# Reading a nanobody interface on a Trm112 family protein

## The surface under the binder

The target is a Trm112 family protein from Cytophagales, and the sequence used here may be one domain of it. The binder is a nanobody. It covers a face of the target built from strands, a helix and the loops beside them. Part of that face is greasy: F23 and L35 on the strands, V69 and W72 on the helix, L73 just after it. Around this patch lies a good deal of positive charge, from K21, K42, R43, R60, K62, R70 and R77, broken up by the acids D57 and E65.

Every structure here is modelled, and every effect on binding is a prediction read from those models, not a measurement.

Target sequence: MKASLMNKLCCPFDKHDLDLKVFVKNEAGDILEGLLTCVKCKRYFPIIYGIPVMTPDEYREKALEQPIVRRWLPDHRSEGFLLND

Starting nanobody: QVQLQESGGGLVQAGGSLRLSCAASEHSSSLVTLGWFRQAPGKEREFVAAINRIIDTTYYADSVKGRFTISRDNAKRTQYLQMSSLKPEDTAVYYCAAEDYLYRVDRPENYDYWGQGTQVTVSS

The two are predicted to dock like this:
Amino acid sequence: MKASLMNKLCCPFDKHDLDLKVFVKNEAGDILEGLLTCVKCKRYFPIIYGIPVMTPDEYREKALEQPIVRRWLPDHRSEGFLLND
Amino acid sequence: QVQLQESGGGLVQAGGSLRLSCAASEHSSSLVTLGWFRQAPGKEREFVAAINRIIDTTYYADSVKGRFTISRDNAKRTQYLQMSSLKPEDTAVYYCAAEDYLYRVDRPENYDYWGQGTQVTVSS
């Protein structure tokens, strides 16, 4: 996902702004893994394999997403992974 | 299996303070969201506060914002709800809750793990 795409994204439910946390990017600065959060309704939209998953909670693929989401937990960041900045 | 145990409930006068604790079992390392809910007699269970561990962000219901503080001690696998400026309207059973995924934090149906609840009573 190009960082410039953030200018075009909003929450698909209430059209409010999304906050972005980046976990993985490539050398070109493309966002491969991250988390979008709606500032109003508090819904989450993960970015996985460079694609923002902009779906309702009930249609999210927990079994596919959960192994990736676990890598974002602070315990993995304390093991020397440079997932931010 | 994740197990949650609340403690610290009790009787307190209006304007007082109380700290609730929620201890999680050692199987809690995969938990993403930690939350507090409450239920007064004859009312629906309502959202109070939550922490998302991935983005290190706290959330509060409007009714408690500025009075309650959620925090966590990773080493002890324990989360806390510091309640201040308590009102009779805060009287309820308080429940600790947790989820190992990224659902919105303010819906009780999004939490798979629950404690048994601890009573908080605020006298006028």

Residues are numbered sequentially along each chain, not by an antibody scheme. In the starting design, CDR2 lays I54 on the greasy patch and Y59 beside K42 and Y44. CDR3 brings E99, D100 and D112 to K62, sets Y101 along the helix, and tucks L102 between L35, Y44, V69 and W72. CDR1 sits near R70 and L73. This is the first working design, and each mutant is compared with the working design of its moment.

## CDR1 and the flanks of CDR3

Consider S30N and V32I in CDR1 together with E99P and Y103V in CDR3. Do they raise, lower or preserve binding to the target?

Prediction: they lower it. The CDR1 changes add a little contact, N30 with R70 and I32 with L73. CDR3 pays for it: P99 drops the salt bridge E99 made with K62, D100 loses its own, and V103 no longer rests on D57. A likely reason is that proline has no charge to offer the lysine, though four changes came together. The working design stays.

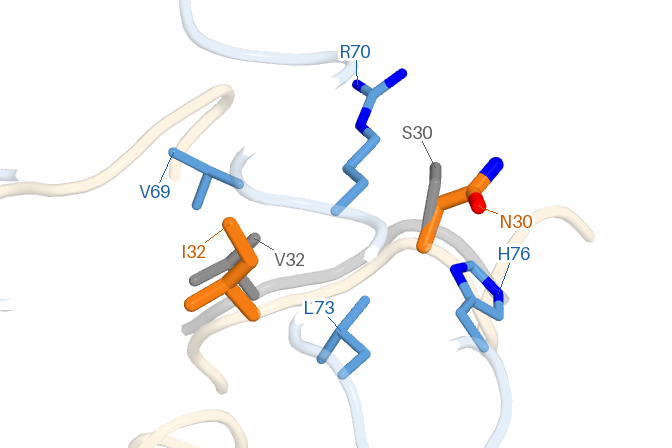
S30N and V32I near target residues V69, R70, L73 and H76, with the old side chains gray, the new ones orange and the target's blue. Only one of the repeated predictions is pictured each time, with dashes for its possible hydrogen bonds; the description keeps to bonds found in a majority of the models.

## Position 54 and the greasy patch

Judge the mutant with I54L in CDR2 and Y103F in CDR3: does binding to the target drop?

Prediction: yes, it drops. I54 packs against F23, W72 and L73, and its backbone hydrogen-bonds to R77, while Y103 rests on D57. For the mutant, the model cannot settle on a reliable placement, so there are no new contacts to compare and the drop goes unexplained. The working design is unchanged.

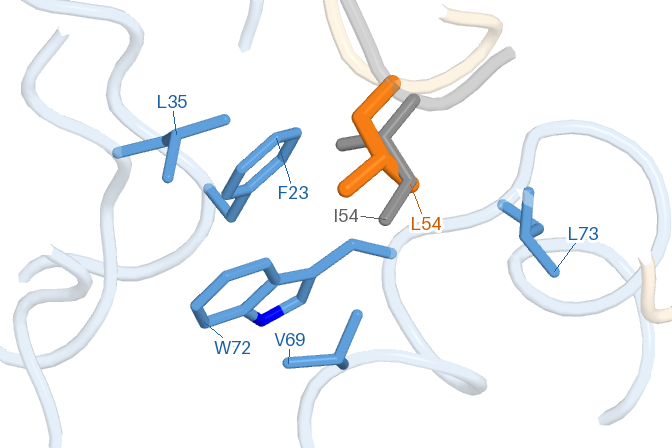
I54L beside target residues F23, L35, V69, W72 and L73.

Someone checking this asks: is the mutant with I54T in CDR2 and Y101L in CDR3 a better binder than the working design?

Prediction: no, it's a poorer one. T54 touches only W72, losing F23, L73 and the backbone bond to R77. L101 still lies on K62, E65 and Q66, but gives up R60 and the hydrogen bond Y101 made to E65. Threonine is probably too polar and too small for the greasy patch, although the two changes can't be separated. The working design is kept.

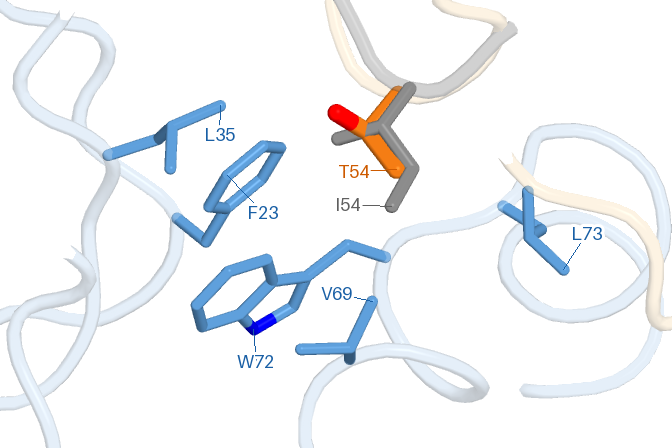
I54T beside target residues F23, L35, V69, W72 and L73.

## CDR3 along the helix

A colleague thinks the mutant with Y101D and R104Q, both in CDR3, binds the target more poorly than the working design. Is that true?

Prediction: no, it binds more strongly. Y101 had spread over R60, K62, E65 and Q66. D101 covers less, but forms a salt bridge with R60 and still packs on K62, at the price of sitting near the like-charged E65. Q104 hydrogen-bonds to R43, where R104 had faced it with matching charge. The gain plausibly comes from better-matched charge, though neither change is isolated. Both are carried forward.

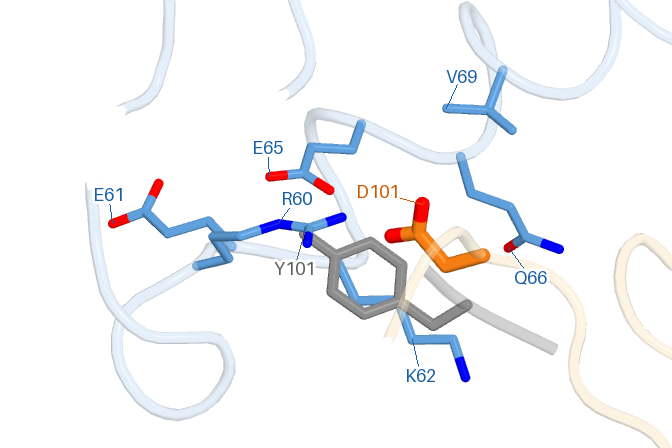
Y101D beside target residues R60, E61, K62, E65, Q66 and V69.

## The strand edge at K42 and Y44

Consider S30Y in CDR1 with Y59F in CDR2. Does the pair raise, lower or preserve binding?

Prediction: it preserves it. Y30 keeps S30's contact with R70 and adds H76. F59 gives up the hydrogen bond Y59 made to Y44, but packs across T37, V39, K42 and Y44 instead of K42 alone. The lost polar bond may offset the wider packing. With no clear gain, the working design stays as it was, with S30 and Y59.

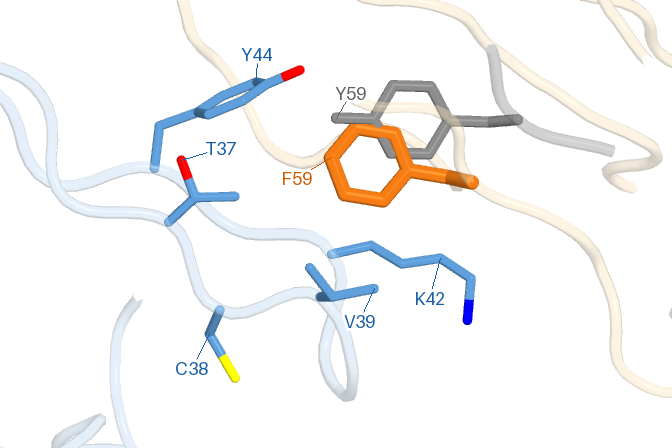
Y59F beside target residues T37, C38, V39, K42 and Y44.

## The charged ground under CDR3

Judge the mutant with S30G and V32I in CDR1 and D101Y and Q104E in CDR3: does binding drop?

Prediction: yes, it drops. G30 merely grazes R70, while I32 gains L73. Y101 recovers its broad contacts and hydrogen-bonds to R60 and E65, but the salt bridge to R60 is gone. E104 gains a salt bridge with R43, yet lies close to D57, also negative. That repulsion may contribute, but four changes are mixed here. The working design holds.

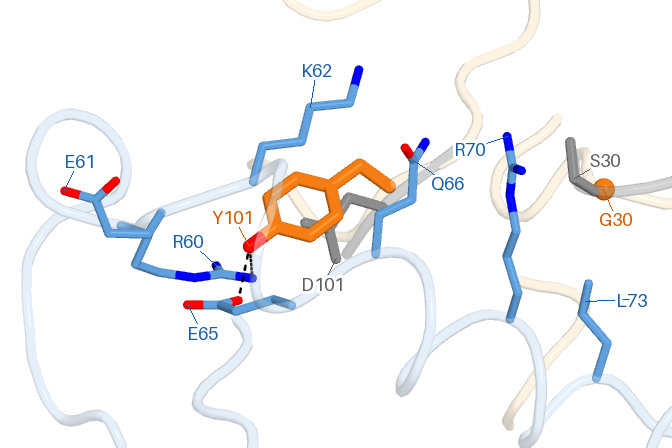
D101Y and S30G near target residues R60, E61, K62, E65, Q66, R70 and L73.

Is the mutant with I55V and T57S in CDR2 and D101Y and Q104R in CDR3 a better binder than the working design?

Prediction: no, it's the poorer of the two. V55 keeps K21 and adds L35, and S57 only brushes Y44. Y101 again packs on R60, K62 and E65 in place of D101's salt bridge, and R104 again faces R43 with like charge. Losing the charge pairing with R60 is a plausible cause, shared with three other changes. The working design remains.

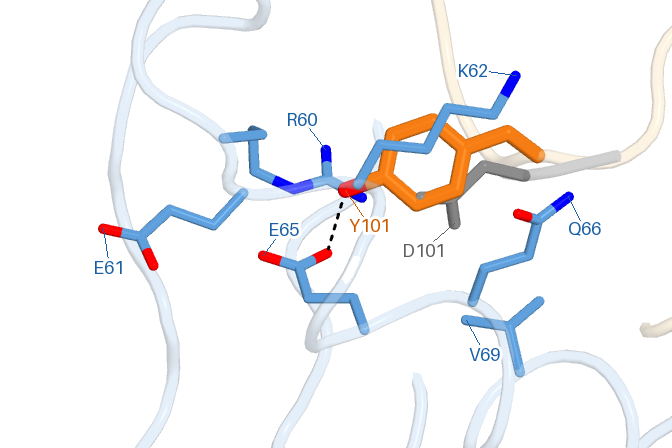
D101Y beside target residues R60, E61, K62, E65, Q66 and V69.

Does the mutant with D100A and Q104L, both in CDR3, bind more poorly than the working design, as a colleague suspects?

Prediction: yes, the colleague is right, and by a wide margin. D100 had a salt bridge with K62 and a hydrogen bond to Q66, and A100 just grazes K62. L104 packs on R43 but loses the hydrogen bond there and the backbone bond to D57. The whole binder also settles differently, breaking D101's salt bridge with R60. Alanine cannot replace an acid beside a lysine, which probably matters, but the two changes share the loss. Neither is kept.

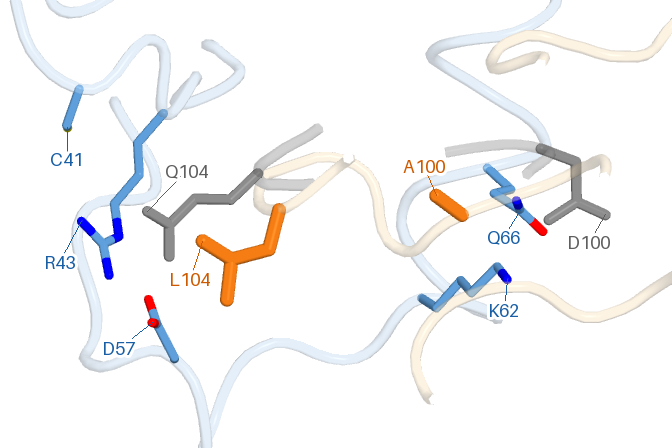
Q104L and D100A near target residues C41, R43, D57, K62 and Q66.

## Between K21 and D57

Consider I55L in CDR2 with Y103R in CDR3. Does binding rise, fall or stay level?

Prediction: it stays level. L55 reaches L35 and Y44 as well as K21. R103 keeps D57 but loses Y103's packing on R60, perhaps because two arginines repel. The gain and the loss may roughly cancel. The working design is not replaced.

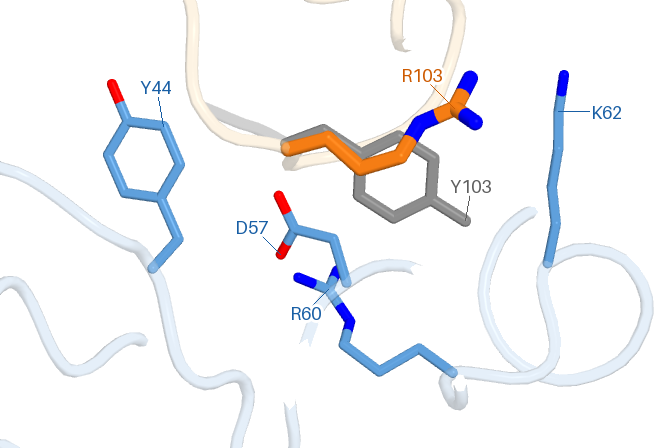
Y103R beside target residues Y44, D57, R60 and K62.

Judge the mutant with S29M in CDR1 and L102W, Y103E and Q104Y in CDR3: does binding to the target drop?

Prediction: yes, and heavily. L102 sits among L35, Y44, V69 and W72, with a backbone hydrogen bond to R60. Tryptophan is much bulkier and may not fit there. The model gives no trustworthy placement for the mutant, however, so its contacts can't confirm this or divide the blame among four changes. The working design stands.

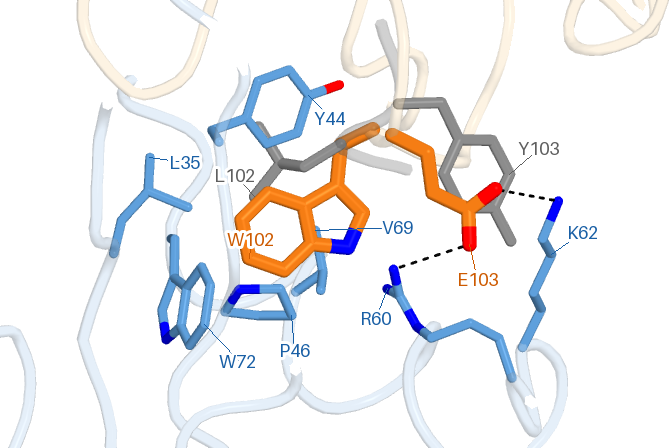
L102W and Y103E near target residues L35, Y44, P46, R60, K62, V69 and W72.

Is the mutant with V32D in CDR1 and D101L in CDR3 a better binder than the working design?

Prediction: no, it's a much poorer one. V32 lightly touches V69 and L73, and D101 holds R60. The changes put a charge beside greasy residues and remove one beside an arginine, a plausible double mismatch. Again the model finds no dependable pose, so this rests on the old contacts alone. The working design is retained.

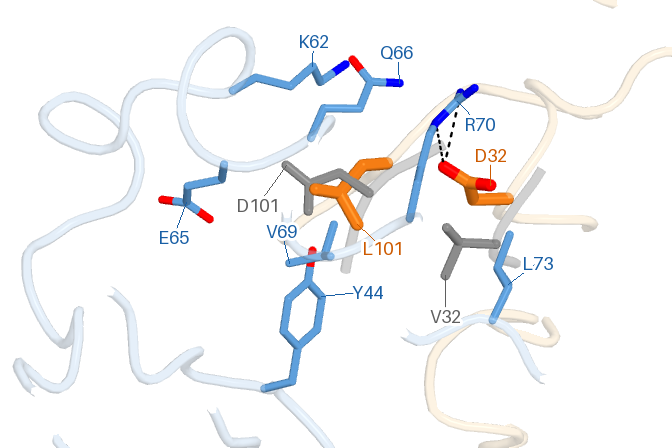
D101L and V32D near target residues Y44, K62, E65, Q66, V69, R70 and L73.

Would a colleague be right that I55G in CDR2 with Q104G in CDR3 binds more poorly than the working design?

Prediction: yes, far more poorly. I55 packs on K21. Q104 packs on and hydrogen-bonds to R43, and its backbone bonds to D57. Glycine has no side chain to do such packing, which may explain the fall, but the mutant can't be placed reliably and the changes aren't separated. The working design is still the one with I55 and Q104.

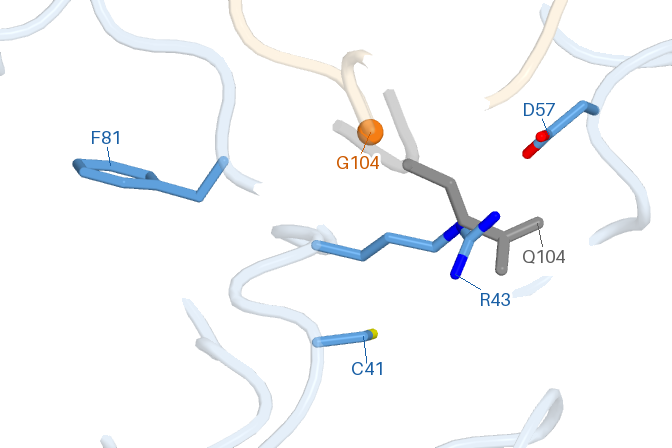
Q104G beside target residues C41, R43, D57 and F81.

## R70 and K62

Consider S30Y in CDR1 with D112Q in CDR3. Does binding rise, fall or hold?

Prediction: it rises. Y30 packs on H76 as well as R70, and V32 now rests on L73. Q112 swaps a salt bridge with K62 for a hydrogen bond. K62 still has E99 and D100 for partners, so it may spare the third acid. The contacts don't show which change matters more. Both join the working design.

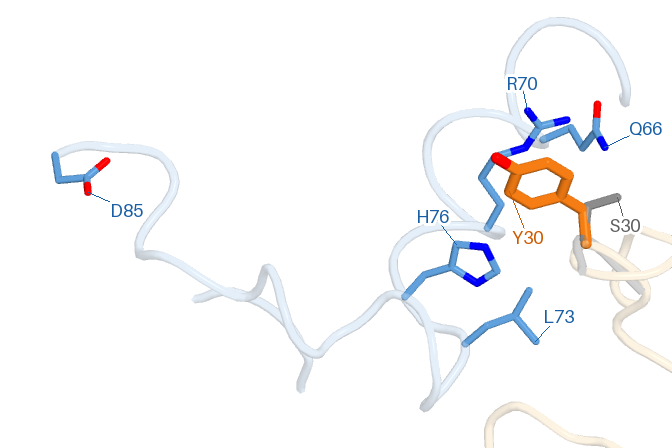
S30Y beside target residues Q66, R70, L73, H76 and D85.

Judge the mutant with Y30H in CDR1 and E99T in CDR3: does binding drop?

Prediction: yes, it drops. H30 keeps R70 but loses H76. T99 has no steady contact, so the salt bridge from E99 to K62 disappears. D101 turns to K62 instead and lets go of R60. Uncharged threonine probably leaves K62 underserved, though the histidine may share the blame. The working design keeps Y30 and E99.

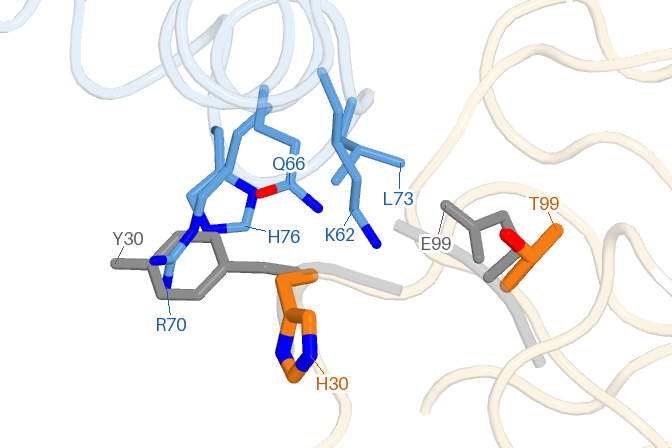
Y30H and E99T near target residues K62, Q66, R70, L73 and H76.

## The strand edge, the helix and the greasy patch together

Is the mutant with Y30L in CDR1, Y59F in CDR2, and Q104R and N110Q in CDR3 a better binder than the working design?

Prediction: yes, it's the better binder. L30 packs on R70 but leaves H76. F59 again spreads over T37, V39, K42 and Y44, and I55 now reaches F23. R104 returns beside R43, keeping its backbone bond to D57, while Q110 packs on D57 where N110 hydrogen-bonded to it. R53 loses a salt bridge with D75. The broad aromatic packing at 59 may help, but no single change can claim the gain. All four are carried forward.

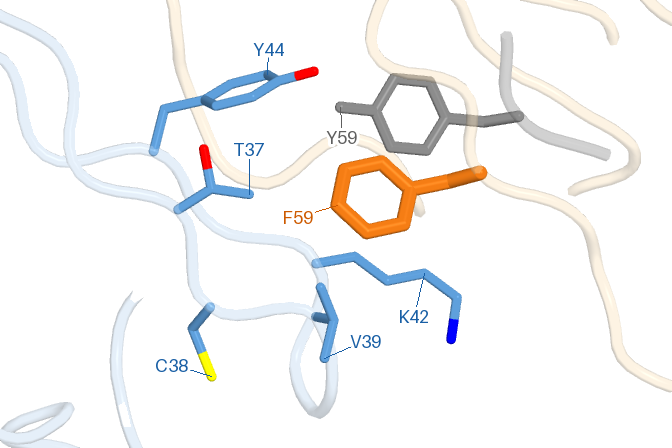
Y59F beside target residues T37, C38, V39, K42 and Y44.

A colleague expects F59Y in CDR2 with D101Y in CDR3 to bind more poorly than the working design. Is that so?

Prediction: yes, and by a large margin. Y59 touches only K42. Y101 packs widely and hydrogen-bonds to R60 and E65, but loses the salt bridge to R60. R53 regains D75, evidently without making up the difference. Charge pairing at R60 may count for more than tyrosine's larger footprint, though both positions changed. The working design keeps F59 and D101.

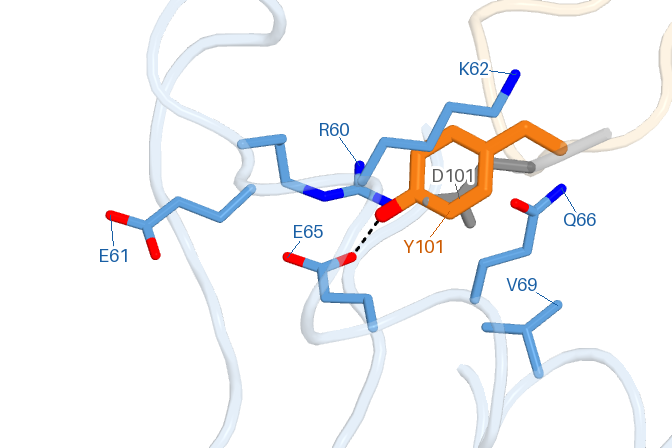
D101Y beside target residues R60, E61, K62, E65, Q66 and V69.

Consider I54V and F59L in CDR2 with D100E and D101T in CDR3. Do they raise, lower or preserve binding?

Prediction: they lower it severely. V54 still packs on F23 and W72 but loses the backbone bond to R77. L59 has no steady contact. E100 keeps the negative charge, yet loses the salt bridge to K62 and the hydrogen bonds to Q66. T101 gives up R60. Glutamate's extra length may misplace its charge, but four changes share this result. None is kept.

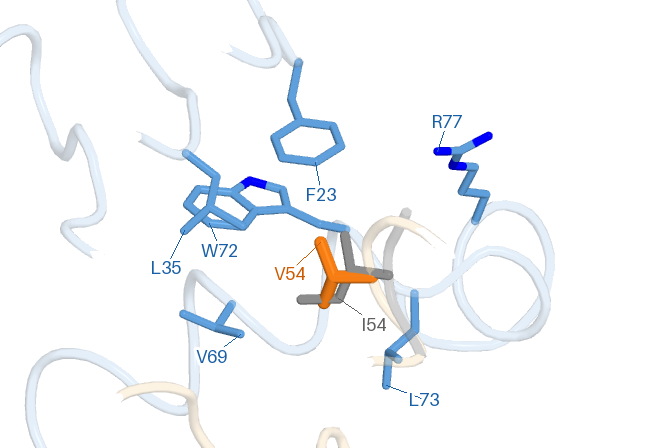
I54V beside target residues F23, L35, V69, W72, L73 and R77.

Judge the mutant with I54A and F59D, both in CDR2: does binding to the target drop?

Prediction: yes, it drops. A54 keeps its backbone bond to R77 but no longer packs on F23 or W72. D59 barely meets Y44, and the broad packing of F59 is gone. Alanine is probably too small to cover the greasy patch, though the loss at 59 is mixed in. The working design is unchanged.

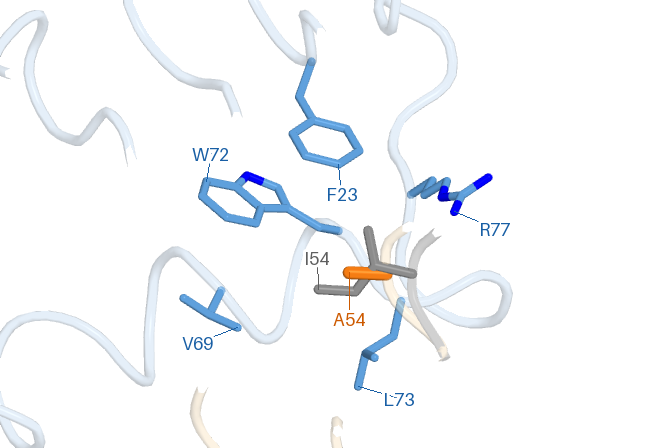
I54A beside target residues F23, V69, W72, L73 and R77.

## The complete interface

The best design overall is therefore the one carrying L30, F59, D101, Q110 and Q112, with R104 as at the start. It is predicted to bind far more strongly than the starting nanobody, and its modelled interface is confident.

Final nanobody: QVQLQESGGGLVQAGGSLRLSCAASEHSSLLVTLGWFRQAPGKEREFVAAINRIIDTTFYADSVKGRFTISRDNAKRTQYLQMSSLKPEDTAVYYCAAEDDLYRVDRPEQYQYWGQGTQVTVSS

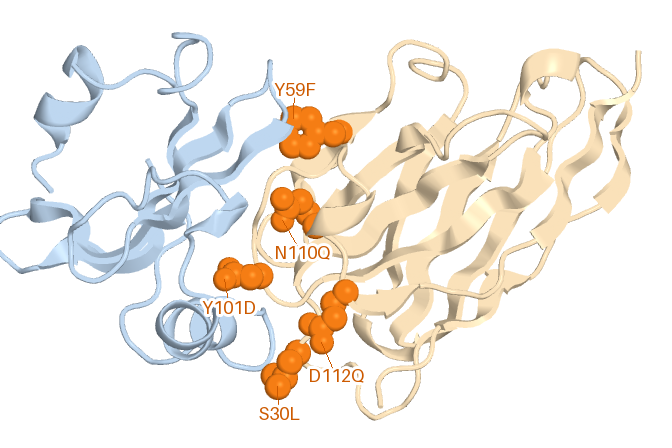
The whole final complex, with the target pale blue, the binder pale orange and the side chains that differ from the start shown as orange spheres.

## What this target wants from a binder

The predictions favor a greasy anchor in CDR2, ringed by well-placed acids in CDR3. At 54 they favor isoleucine, against F23 and W72: leucine, threonine, valine and alanine all came in mutants that fell, though never alone. At 59, phenylalanine appears in the best design and packs along T37, V39, K42 and Y44. Leucine and aspartate lose that packing, while tyrosine's standing is less certain. Position 55 seems to accept isoleucine or leucine, but glycine came with a large loss.

In CDR3, the acids E99 and D100 serve K62, and D101 serves R60. Every mutant that replaced one of them fell, including the one that lengthened D100 to glutamate, always with other changes present. L102 is best left as a medium-sized greasy residue among L35, Y44 and W72. Position 104 tolerates arginine or glutamine beside R43, while leucine, glycine, tyrosine and glutamate all came in losing mutants. At 112, glutamine appears to be enough for K62.

CDR1 is the more forgiving edge. Tyrosine and leucine at 30 both occur in improved designs, packing on R70, while asparagine, glycine and histidine occur only in weaker ones. V32 is best kept greasy, and even isoleucine brought no visible benefit. The things to avoid are small or polar residues on the greasy patch, lost acids near K62 and R60, and trading a salt bridge for sheer contact area.